A tyrosine stood on a helix crowded with glutamates and aspartates, an aromatic ring in a strongly acidic neighborhood. That helix, with a nearby strand and loop, formed the site on our target, a bacterial predicted nuclease of the RNase H fold from the HicB family. The binder was a nanobody. All structures and outcomes were computed rather than measured, with each change in binding reflecting how a structure prediction model rated that variant's interface.

The target had this sequence: MNSYLHYKDYIGSVVFSEDDEVFHGKVIGIKDLLSFEGDSVSALIEDFHDAIDEYLEYCNENGKKPEKPFKGSFNVRIQPDLHRAAALAASASGKTLNAFVEDAIRLNIINTEQQ

The nanobody started as: QVQLVESGGGMVQPGGSLRLSCAASGFIFIFRSMSWVRRAPGKGPEWVSTISPLGIKTSYAESVEGRFTISRDNAKNTLYLQMNSLKPEDTALYYCAKGNPEKRGLRRAYWGQGTQVTVSS

Folding the sequences together gives this model.
């Protein structure tokens, strides 16, 4: 199980850089590239909190609504043949395409967690 | 990977002016607040000024209010400090810092190497 940082509904992933002797992180689940780093756990967490608070300040100053991760809506691009097949399979099963895709994602996640 | 490079320091007489610059790289500059911190001889670090990501909000230590002006050029990834009416007590090594160290206390991990300002009387 990977450990993640959490702050104000944002999630940060972290990797250690041996070459730079520093932890590097980025906020996941949004398009804006928010990064943070620290040479200790405390410094890393503080920079993560700062990166988010300052991003929110940037958004406020720019008149931009802050991106929120994982709202349950996202865009995907798939092969046209697969899109057609999914739509037909959903209809045959009495499901919306959204419900069909959600069930497929759930199943894939379950399979991944079992290995 | 964060790199902050200060310049523009020097020696001036009391009442003089200097303009400091800080070139920033290794992070998305426009998403972060930026600050100036100084360290006088024999003293610990002192917060000087902070500017918000788009520069709409600025704040200053009481000791420099009205004499110093912080600004940023987001197209050039550069932070500035215009220092007017300099006093001998402004003598210090001036550092550019990522973020707002007033809020969290001063931390060394996000400072540049500093540029020396000397106000001789």
């Amino acid at each position: 199980m990977n450990s993640y940082l959490h702050y104000k509904d944002y999630i940060g992933s972290v990797v250690f850089s041996e070459d730079d002797e520093v932890f590097h992180g980025k906020v996941i689940g949004i398009k804006d590239l928010l990064s943070f780093e620290g040479d200790s756990v405390s410094a890393l967490i503080e920079d993560f909190h700062d990166a988010i608070d300052e991003y929110l300040e940037y958004c406020n100053e720019n008149g931009k609504k802050p991106e929120k991760p994982f709202k349950g809506s996202f865009n995907v691009r798939i092969q046209p043949d697969l899109h057609r097949a999914a739509a037909l399979a959903a209809s045959a099963s009495g499901k919306t395409l959204n419900a069909f895709v959600e069930d497929a994602i759930r199943l894939n996640i379950i399979n991944t967690e079992q290995q | 990977q964060v790199q902050l490079v200060e310049s523009g320091g020097g020696m001036v007489q009391p009442g003089g002016s200097l303009r400091l610059s800080c070139a920033a790289s290794g992070f998305i500059f426009i998403f972060r607040s930026m600050s100036w911190v100084r360290r006088a001889p024999g003293k610990g670090p002192e917060w000087v000024s902070t500017i918000s990501p788009l520069g709409i909000k600025t704040s200053y230590a009481e000791s420099v209010e009205g004499r110093f002006t912080i600004s940023r050029d987001n197209a050039k990834n550069t932070l500035y400090l215009q220092m007017n009416s300099l006093k001998p007590e402004d003598t210090a090594l001036y550092y550019c810092a990522k973020g707002n160290p007033e809020k969290r206390g001063l931390r060394r991990a996000y400072w540049g190497q500093g540029t020396q300002v000397t106000v001789s009387s």

Numbering ran sequentially along each chain, following no antibody scheme. In the starting model, the binder's CDR1 and CDR2 loops met around that tyrosine, the target's Tyr58, while CDR3 lay against the earlier turns of the helix. Each step made one or more substitutions in the best nanobody so far, the incumbent.

The first step was I28P, in CDR1, where isoleucine rested against the target's Leu33. The calculation favored it, and it became the incumbent. Proline still leaned on Leu33, while the binder's Tyr110 left the target's Asp47. The contacts did not explain the gain, though proline may have steadied the loop.

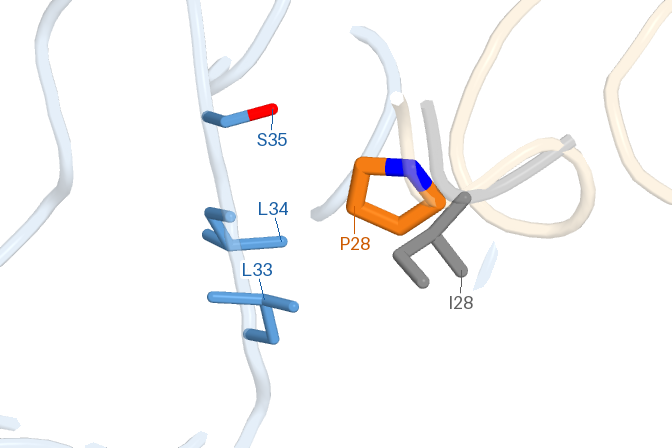
I28P beside the target's Leu33, Leu34 and Ser35, with the old side chain gray, the new one orange and target residues blue. Throughout, dashed lines are the polar contacts of just the one model drawn; the text follows the consensus of the predictions, so the two can differ.

Next came N100Y, in CDR3, at an asparagine that only grazed the target's Glu54. This was disfavored by the calculation and set aside. The variant could not be placed on the target with confidence, so a lack of room for the ring remained a guess.

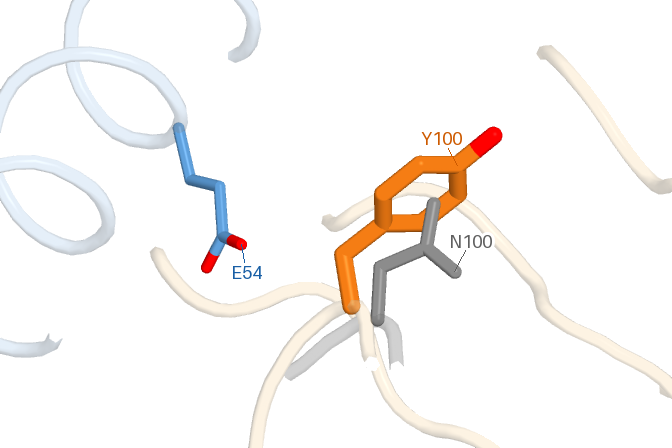
N100Y near the target's Glu54, with the variant laid onto the earlier design's pose.

P28S and S33Y arrived together in CDR1. The proline touched the target's Leu33, and the serine lay against Glu54, hydrogen bonding to it through its own backbone. The pair was favored, and both substitutions were carried forward. The new Ser28 hydrogen bonded with the target's strand residue Ser35, using backbone and side chain alike. Tyr33 kept the hold on Glu54 and reached along the helix to Glu57, adding packing and a hydrogen bond. The binder's Lys57 and Lys103 gained salt bridges to the target's Glu61 and Asp50, respectively, while its Ile30, Phe31 and Ser52 gave up some contact. Both new hydroxyls plausibly suited this polar surface, but this step alone could not divide the credit.

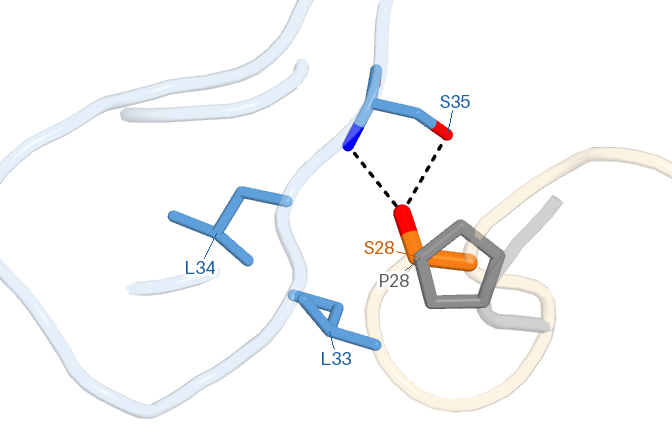
P28S alongside the target's Leu33, Leu34 and Ser35.

Y110R replaced a CDR3 tyrosine that had no consistent partner in the incumbent's model. The calculation was indifferent, so tyrosine stayed. Arginine formed a salt bridge with the target's Glu37, and the binder's Arg108 gained a hydrogen bond to the target's Ser42. Perhaps the new pairing only repaid the cost of drawing charged groups out of water.

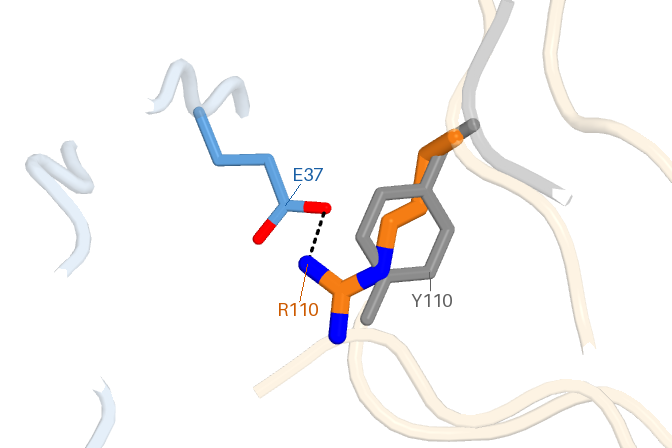
Y110R and the target's Glu37.

The following step combined K57R in CDR2 with R104I in CDR3. The lysine formed salt bridges with the target's Glu57 and Glu61, while the arginine lay along Glu46 and Asp50 and paired with the latter's charge. The calculation strongly disfavored the combination. Arg57 preserved the lysine's bridges, but Ile104 merely rested on Asp50, which also lost its bridge to the binder's Lys103. The hydrogen bonds of the binder's Ser28 rearranged too. Suspicion fell on the lost charge at 104, although a joint change could not establish that.

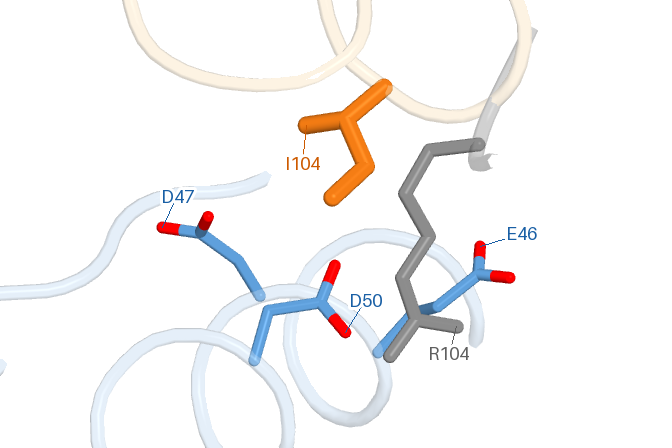
R104I near the target's Glu46, Asp47 and Asp50, with the old binder laid onto the new pose.

S28P with R104T exchanged the serine bonded to the target's Ser35 and the arginine lying across Glu46 and Asp50. This pair was heavily disfavored, and no reliable complex emerged. Proline lacked serine's hydrogen bond donors and threonine lacked arginine's charge and reach, so either could have contributed.

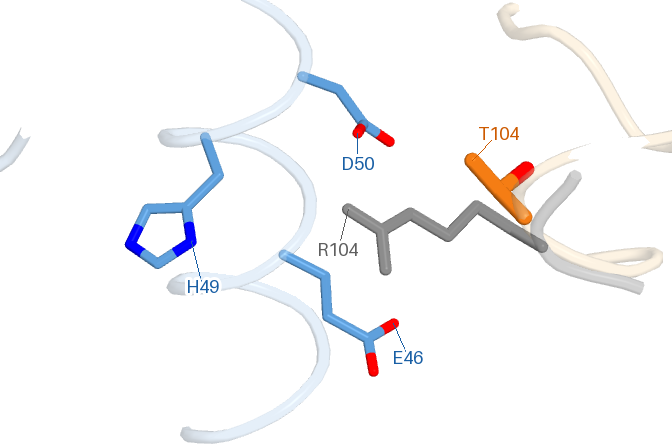
R104T near the target's Glu46, His49 and Asp50, with the variant superimposed on the earlier pose.

Then R104I was tried by itself, at the same arginine with its salt bridge to the target's Asp50. It was disfavored by a wide margin. Isoleucine found no steady contact, and the nanobody shifted on the target. This substitution was thus enough for a large loss without K57R, probably because a branched hydrocarbon offered nothing to the carboxylates facing it.

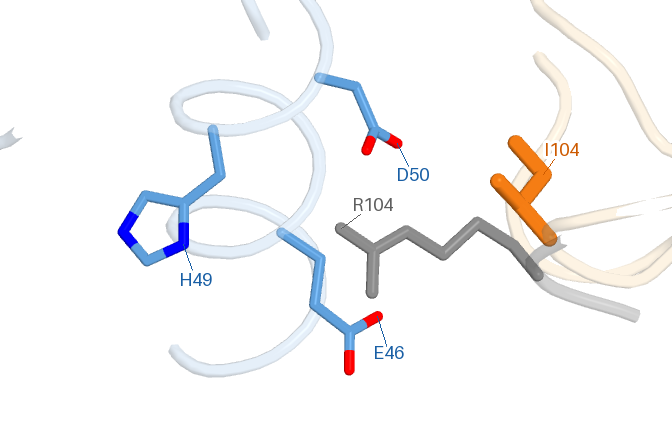
R104I with the target's Glu46, His49 and Asp50.

Back in CDR1, F31D changed a phenylalanine nestled among the target's Asp32, Leu34, Tyr55 and Tyr58. The calculation sharply disfavored it and gave no dependable pose. The likely cost was twofold: a largely hydrophobic patch lost the ring that covered it, and a negative charge arrived beside the target's Asp32.

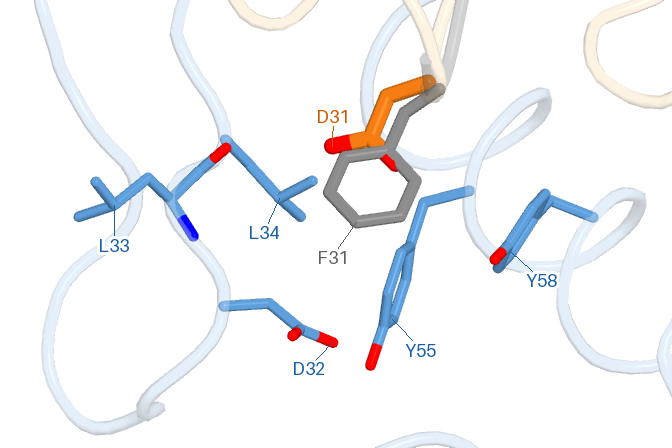
F31D among the target's Asp32, Leu33, Leu34, Tyr55 and Tyr58, with the variant laid onto the earlier pose.

Y33M put methionine in place of the CDR1 tyrosine that lay against the target's Glu54 and Glu57 and hydrogen bonded to each. The substitution was disfavored. Methionine retained the packing and backbone bond at Glu54 but lost Glu57 altogether. Farther off, the binder's Gln1 left the target's Asp20, and its Ser28 traded part of its bonding with the target's Ser35 for the backbone of Leu33. A flexible chain with no hydroxyl apparently did only part of tyrosine's job.

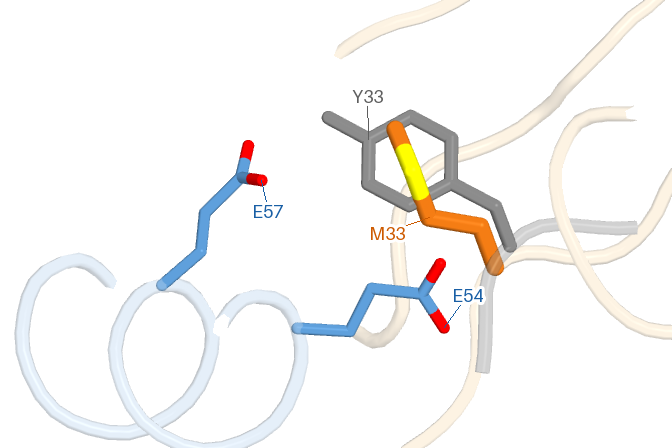
Y33M facing the target's Glu54 and Glu57.

In CDR2, P53R replaced a proline that sat against the target's Tyr58. The calculation strongly disfavored it, and the variant's placement was uncertain. A positive charge might have seemed welcome near so many acids, but this spot probably needed a compact residue, or the particular bend that proline gave the loop.

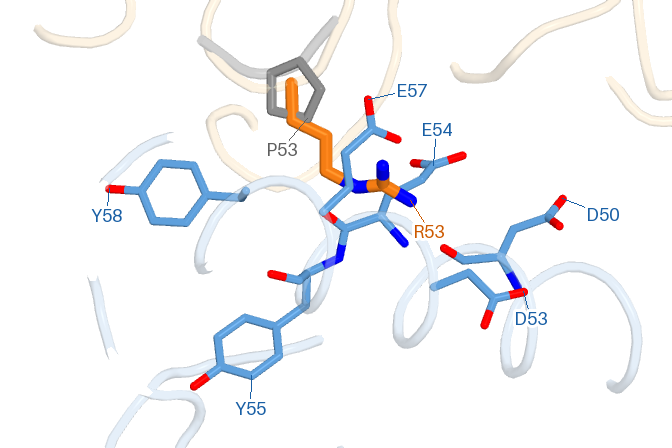
P53R beside target residues including Glu54, Glu57 and Tyr58, with the variant set onto the earlier pose.

Next door, S52R changed a serine that just brushed the target's Glu61. It too was heavily disfavored, leaving no trustworthy pose to inspect. Arginine may simply have been too long for the gap between CDR2 and the helix.

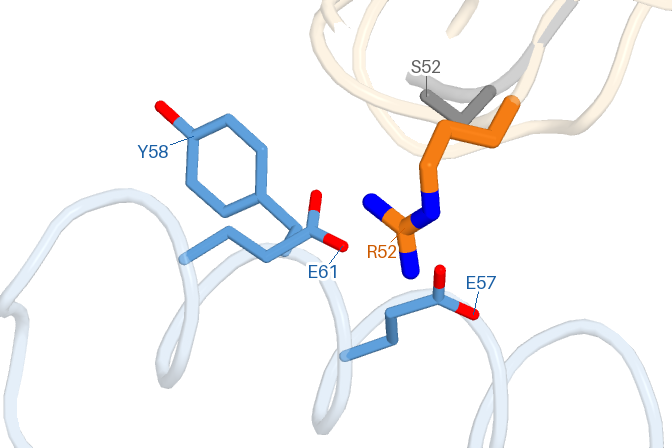
S52R near the target's Glu57, Tyr58 and Glu61, with the variant overlaid on the earlier pose.

R104S returned to the CDR3 arginine that lay on the target's Glu46 and bridged to Asp50. The calculation disfavored it, though less severely than isoleucine. Serine scarcely reached Asp50, and the binder's Lys103 again lost its bridge to that residue. Removing the long, positive side chain appeared costly in both cases, with a small polar replacement perhaps easier to accommodate among acids than a greasy one.

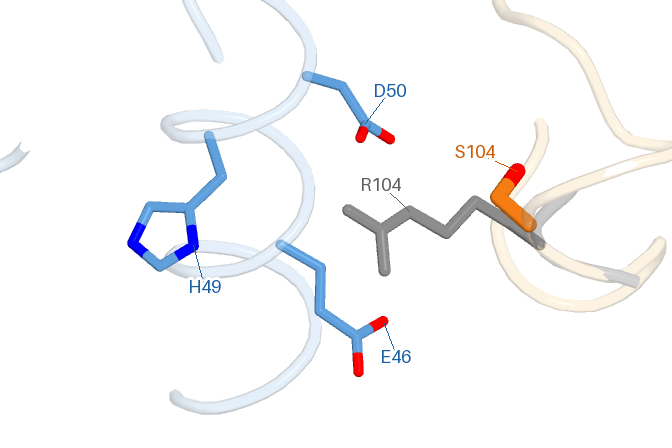
R104S opposite the target's Glu46, His49 and Asp50.

S52N revisited the CDR2 serine at the fringe of the target's Glu61. This one was favored by the calculation, and Asn52 joined Ser28 and Tyr33 in the incumbent. Asparagine hydrogen bonded to the target's Glu57 and Glu61, although the binder's Gln1 slipped away from the target's Asp20. The amide seemed long enough to reach the carboxylates while avoiding the crowding suspected for arginine.

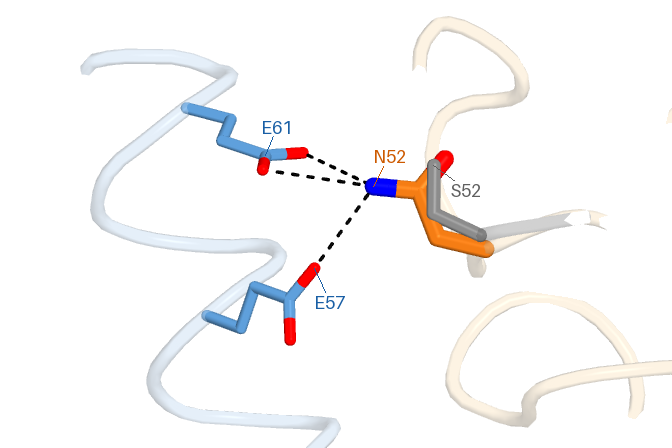
S52N with the target's Glu57 and Glu61.

R32Y was then coupled with R104S. In CDR1, Arg32 formed salt bridges with the target's Asp47 and Glu54 and lay over Ala51, while Arg104 in CDR3 by now bridged to both Glu46 and Asp50. The calculation strongly disfavored the pair and produced no confident arrangement. Stripping these charges from opposite the acidic helix was the probable cause. R104S had done less harm in the previous incumbent, which suggested a role for Arg32, but R32Y was never tested alone.

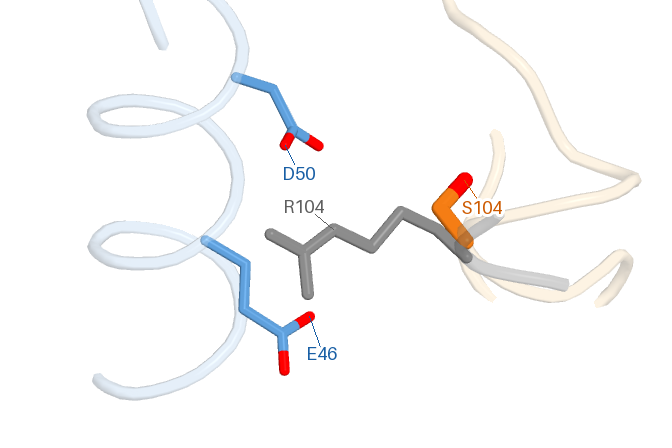
R104S near the target's Glu46 and Asp50, with the variant laid onto the earlier pose.

Y33S restored the starting serine where the binder's tyrosine spanned the target's Glu54 and Glu57. The reversal was greatly disfavored. Serine kept the backbone bond to Glu54 and added one from its hydroxyl, but the packing and the link to Glu57 were gone. The binder's Ser28 also let go of the target's Ser35 and bonded to the backbone of Leu33. With methionine intermediate, the pattern suggested that both bulk and a far-reaching hydroxyl mattered here, possibly helping to seat the rest of CDR1.

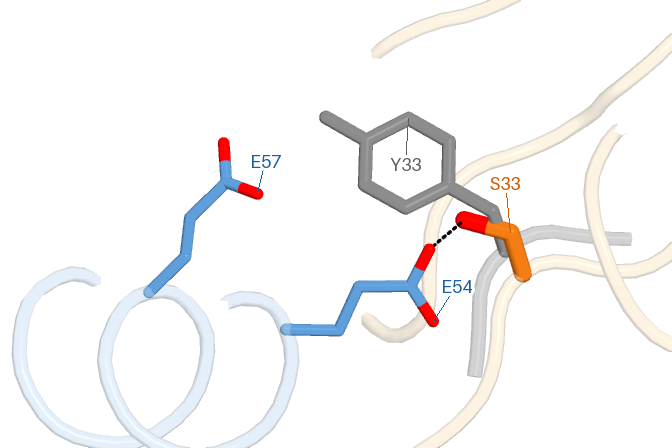
Y33S beside the target's Glu54 and Glu57.

P53Y introduced an aromatic ring at the CDR2 proline, which now rested on the target's Glu54 as well as Tyr58. The calculation disfavored it by a large margin, with no reliable pose. Tyrosine and arginine had little in common here beyond being large and lacking proline's backbone constraint, which pointed again to space or loop shape.

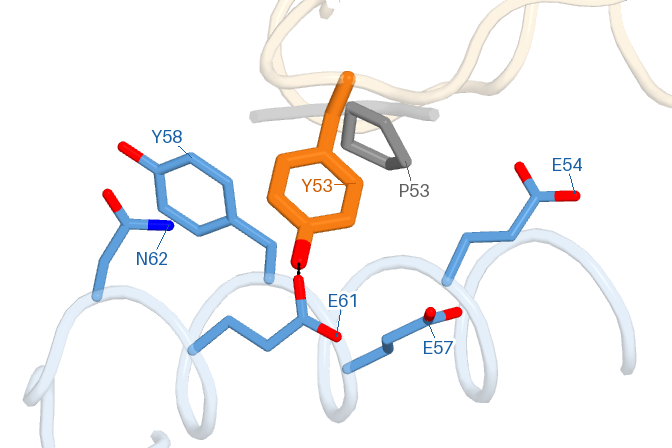
P53Y with the target's Glu54, Glu57, Tyr58, Glu61 and Asn62.

L54G removed the neighboring CDR2 side chain, a leucine lying against the target's Tyr58, Glu61 and Asn62. It was neither favored nor disfavored, and the incumbent kept its leucine. Glycine barely skimmed those residues. Meanwhile the target's Glu37 gained a hydrogen bond from the backbone of the binder's Val2 and lost its salt bridge to the binder's Lys98. The leucine's packing seemed to be worth less than it looked, or else other adjustments made up for it.

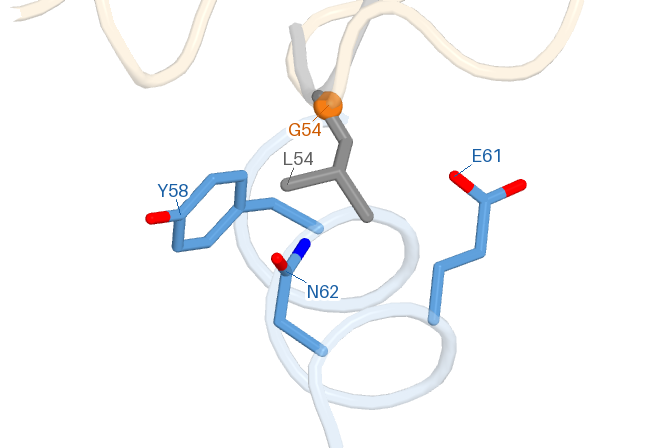
L54G near the target's Tyr58, Glu61 and Asn62.

S28Q lengthened the CDR1 residue that hydrogen bonded with the backbone and side chain of the target's Ser35. The calculation disfavored the change. Glutamine lost those bonds and simply leaned on the target's Leu33, as isoleucine and proline once had. Its polar end probably extended too far to engage the strand.

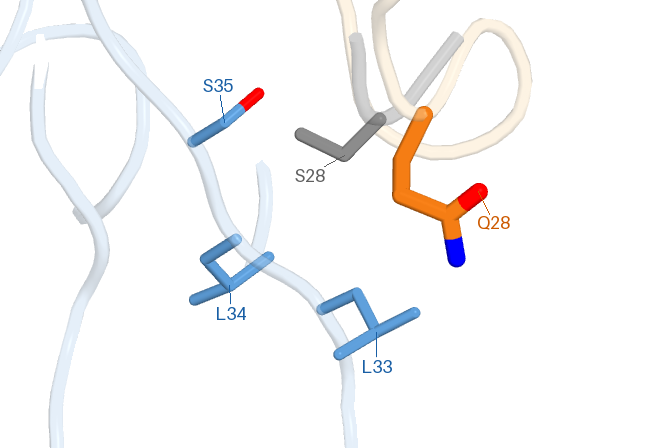
S28Q against the target's Leu33, Leu34 and Ser35.

S28N placed an amide one carbon shorter at the same serine, the partner of the target's Ser35. The calculation had no clear preference, so serine remained. Asparagine also gave up Ser35, but it hydrogen bonded to the backbone of the target's Leu33. The binder's Gln1 and Val2 picked up contacts with the target's Asp20 and Glu37, while its Lys98 lost the bridge to Glu37. A short polar residue could apparently engage this stretch in more than one way.

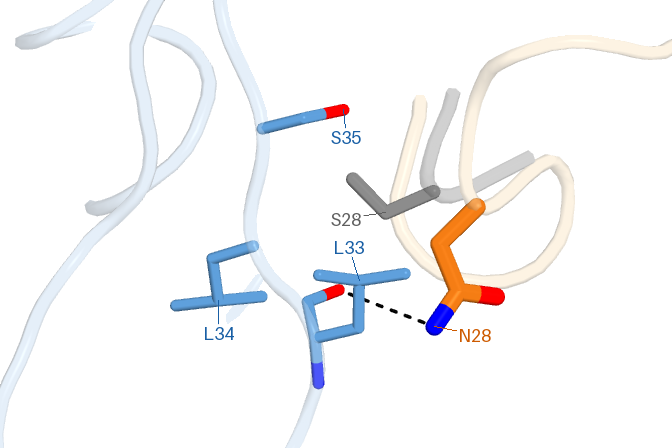
S28N next to the target's Leu33, Leu34 and Ser35.

The best design overall was therefore the incumbent established by S52N, which differed from the start by I28S, S33Y and S52N. The calculation strongly favored it over the starting nanobody, although its predicted interface was only moderately confident.

Its sequence was: QVQLVESGGGMVQPGGSLRLSCAASGFSFIFRYMSWVRRAPGKGPEWVSTINPLGIKTSYAESVEGRFTISRDNAKNTLYLQMNSLKPEDTALYYCAKGNPEKRGLRRAYWGQGTQVTVSS

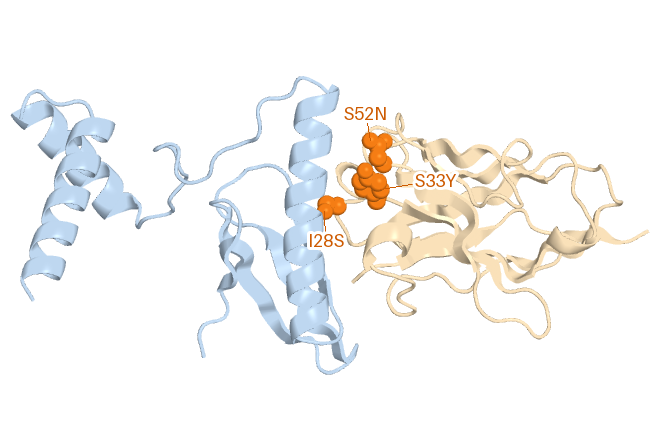
The whole final complex, with the target pale blue, the binder pale orange and the side chains that differ from the start as orange spheres.

So what did this target want from a binder? The predictions favored long, positive side chains facing the acidic helix, most clearly the binder's Arg104 against the target's Glu46 and Asp50, and probably Arg32 against Asp47 and Glu54. They favored aromatic rings in CDR1, with Phe31 covering the patch around the target's Leu34, Tyr55 and Tyr58, and Tyr33 stretching across Glu54 to Glu57. They also favored short hydrogen bonding residues: asparagine at binder position 52, reaching the target's Glu57 and Glu61, and serine or asparagine at 28, beside the strand. Binder positions 54 and 110 tolerated the substitutions tried.

The things to avoid in the binder, by the same predictions, were an acid at 31, serine or methionine at 33, glutamine at 28, bulky residues at 52, 53 or 100, and an uncharged residue at 104, especially isoleucine. Even on so acidic a surface, extra arginines brought no gain in predicted binding, and charge seemed to help only where the side chain also fitted.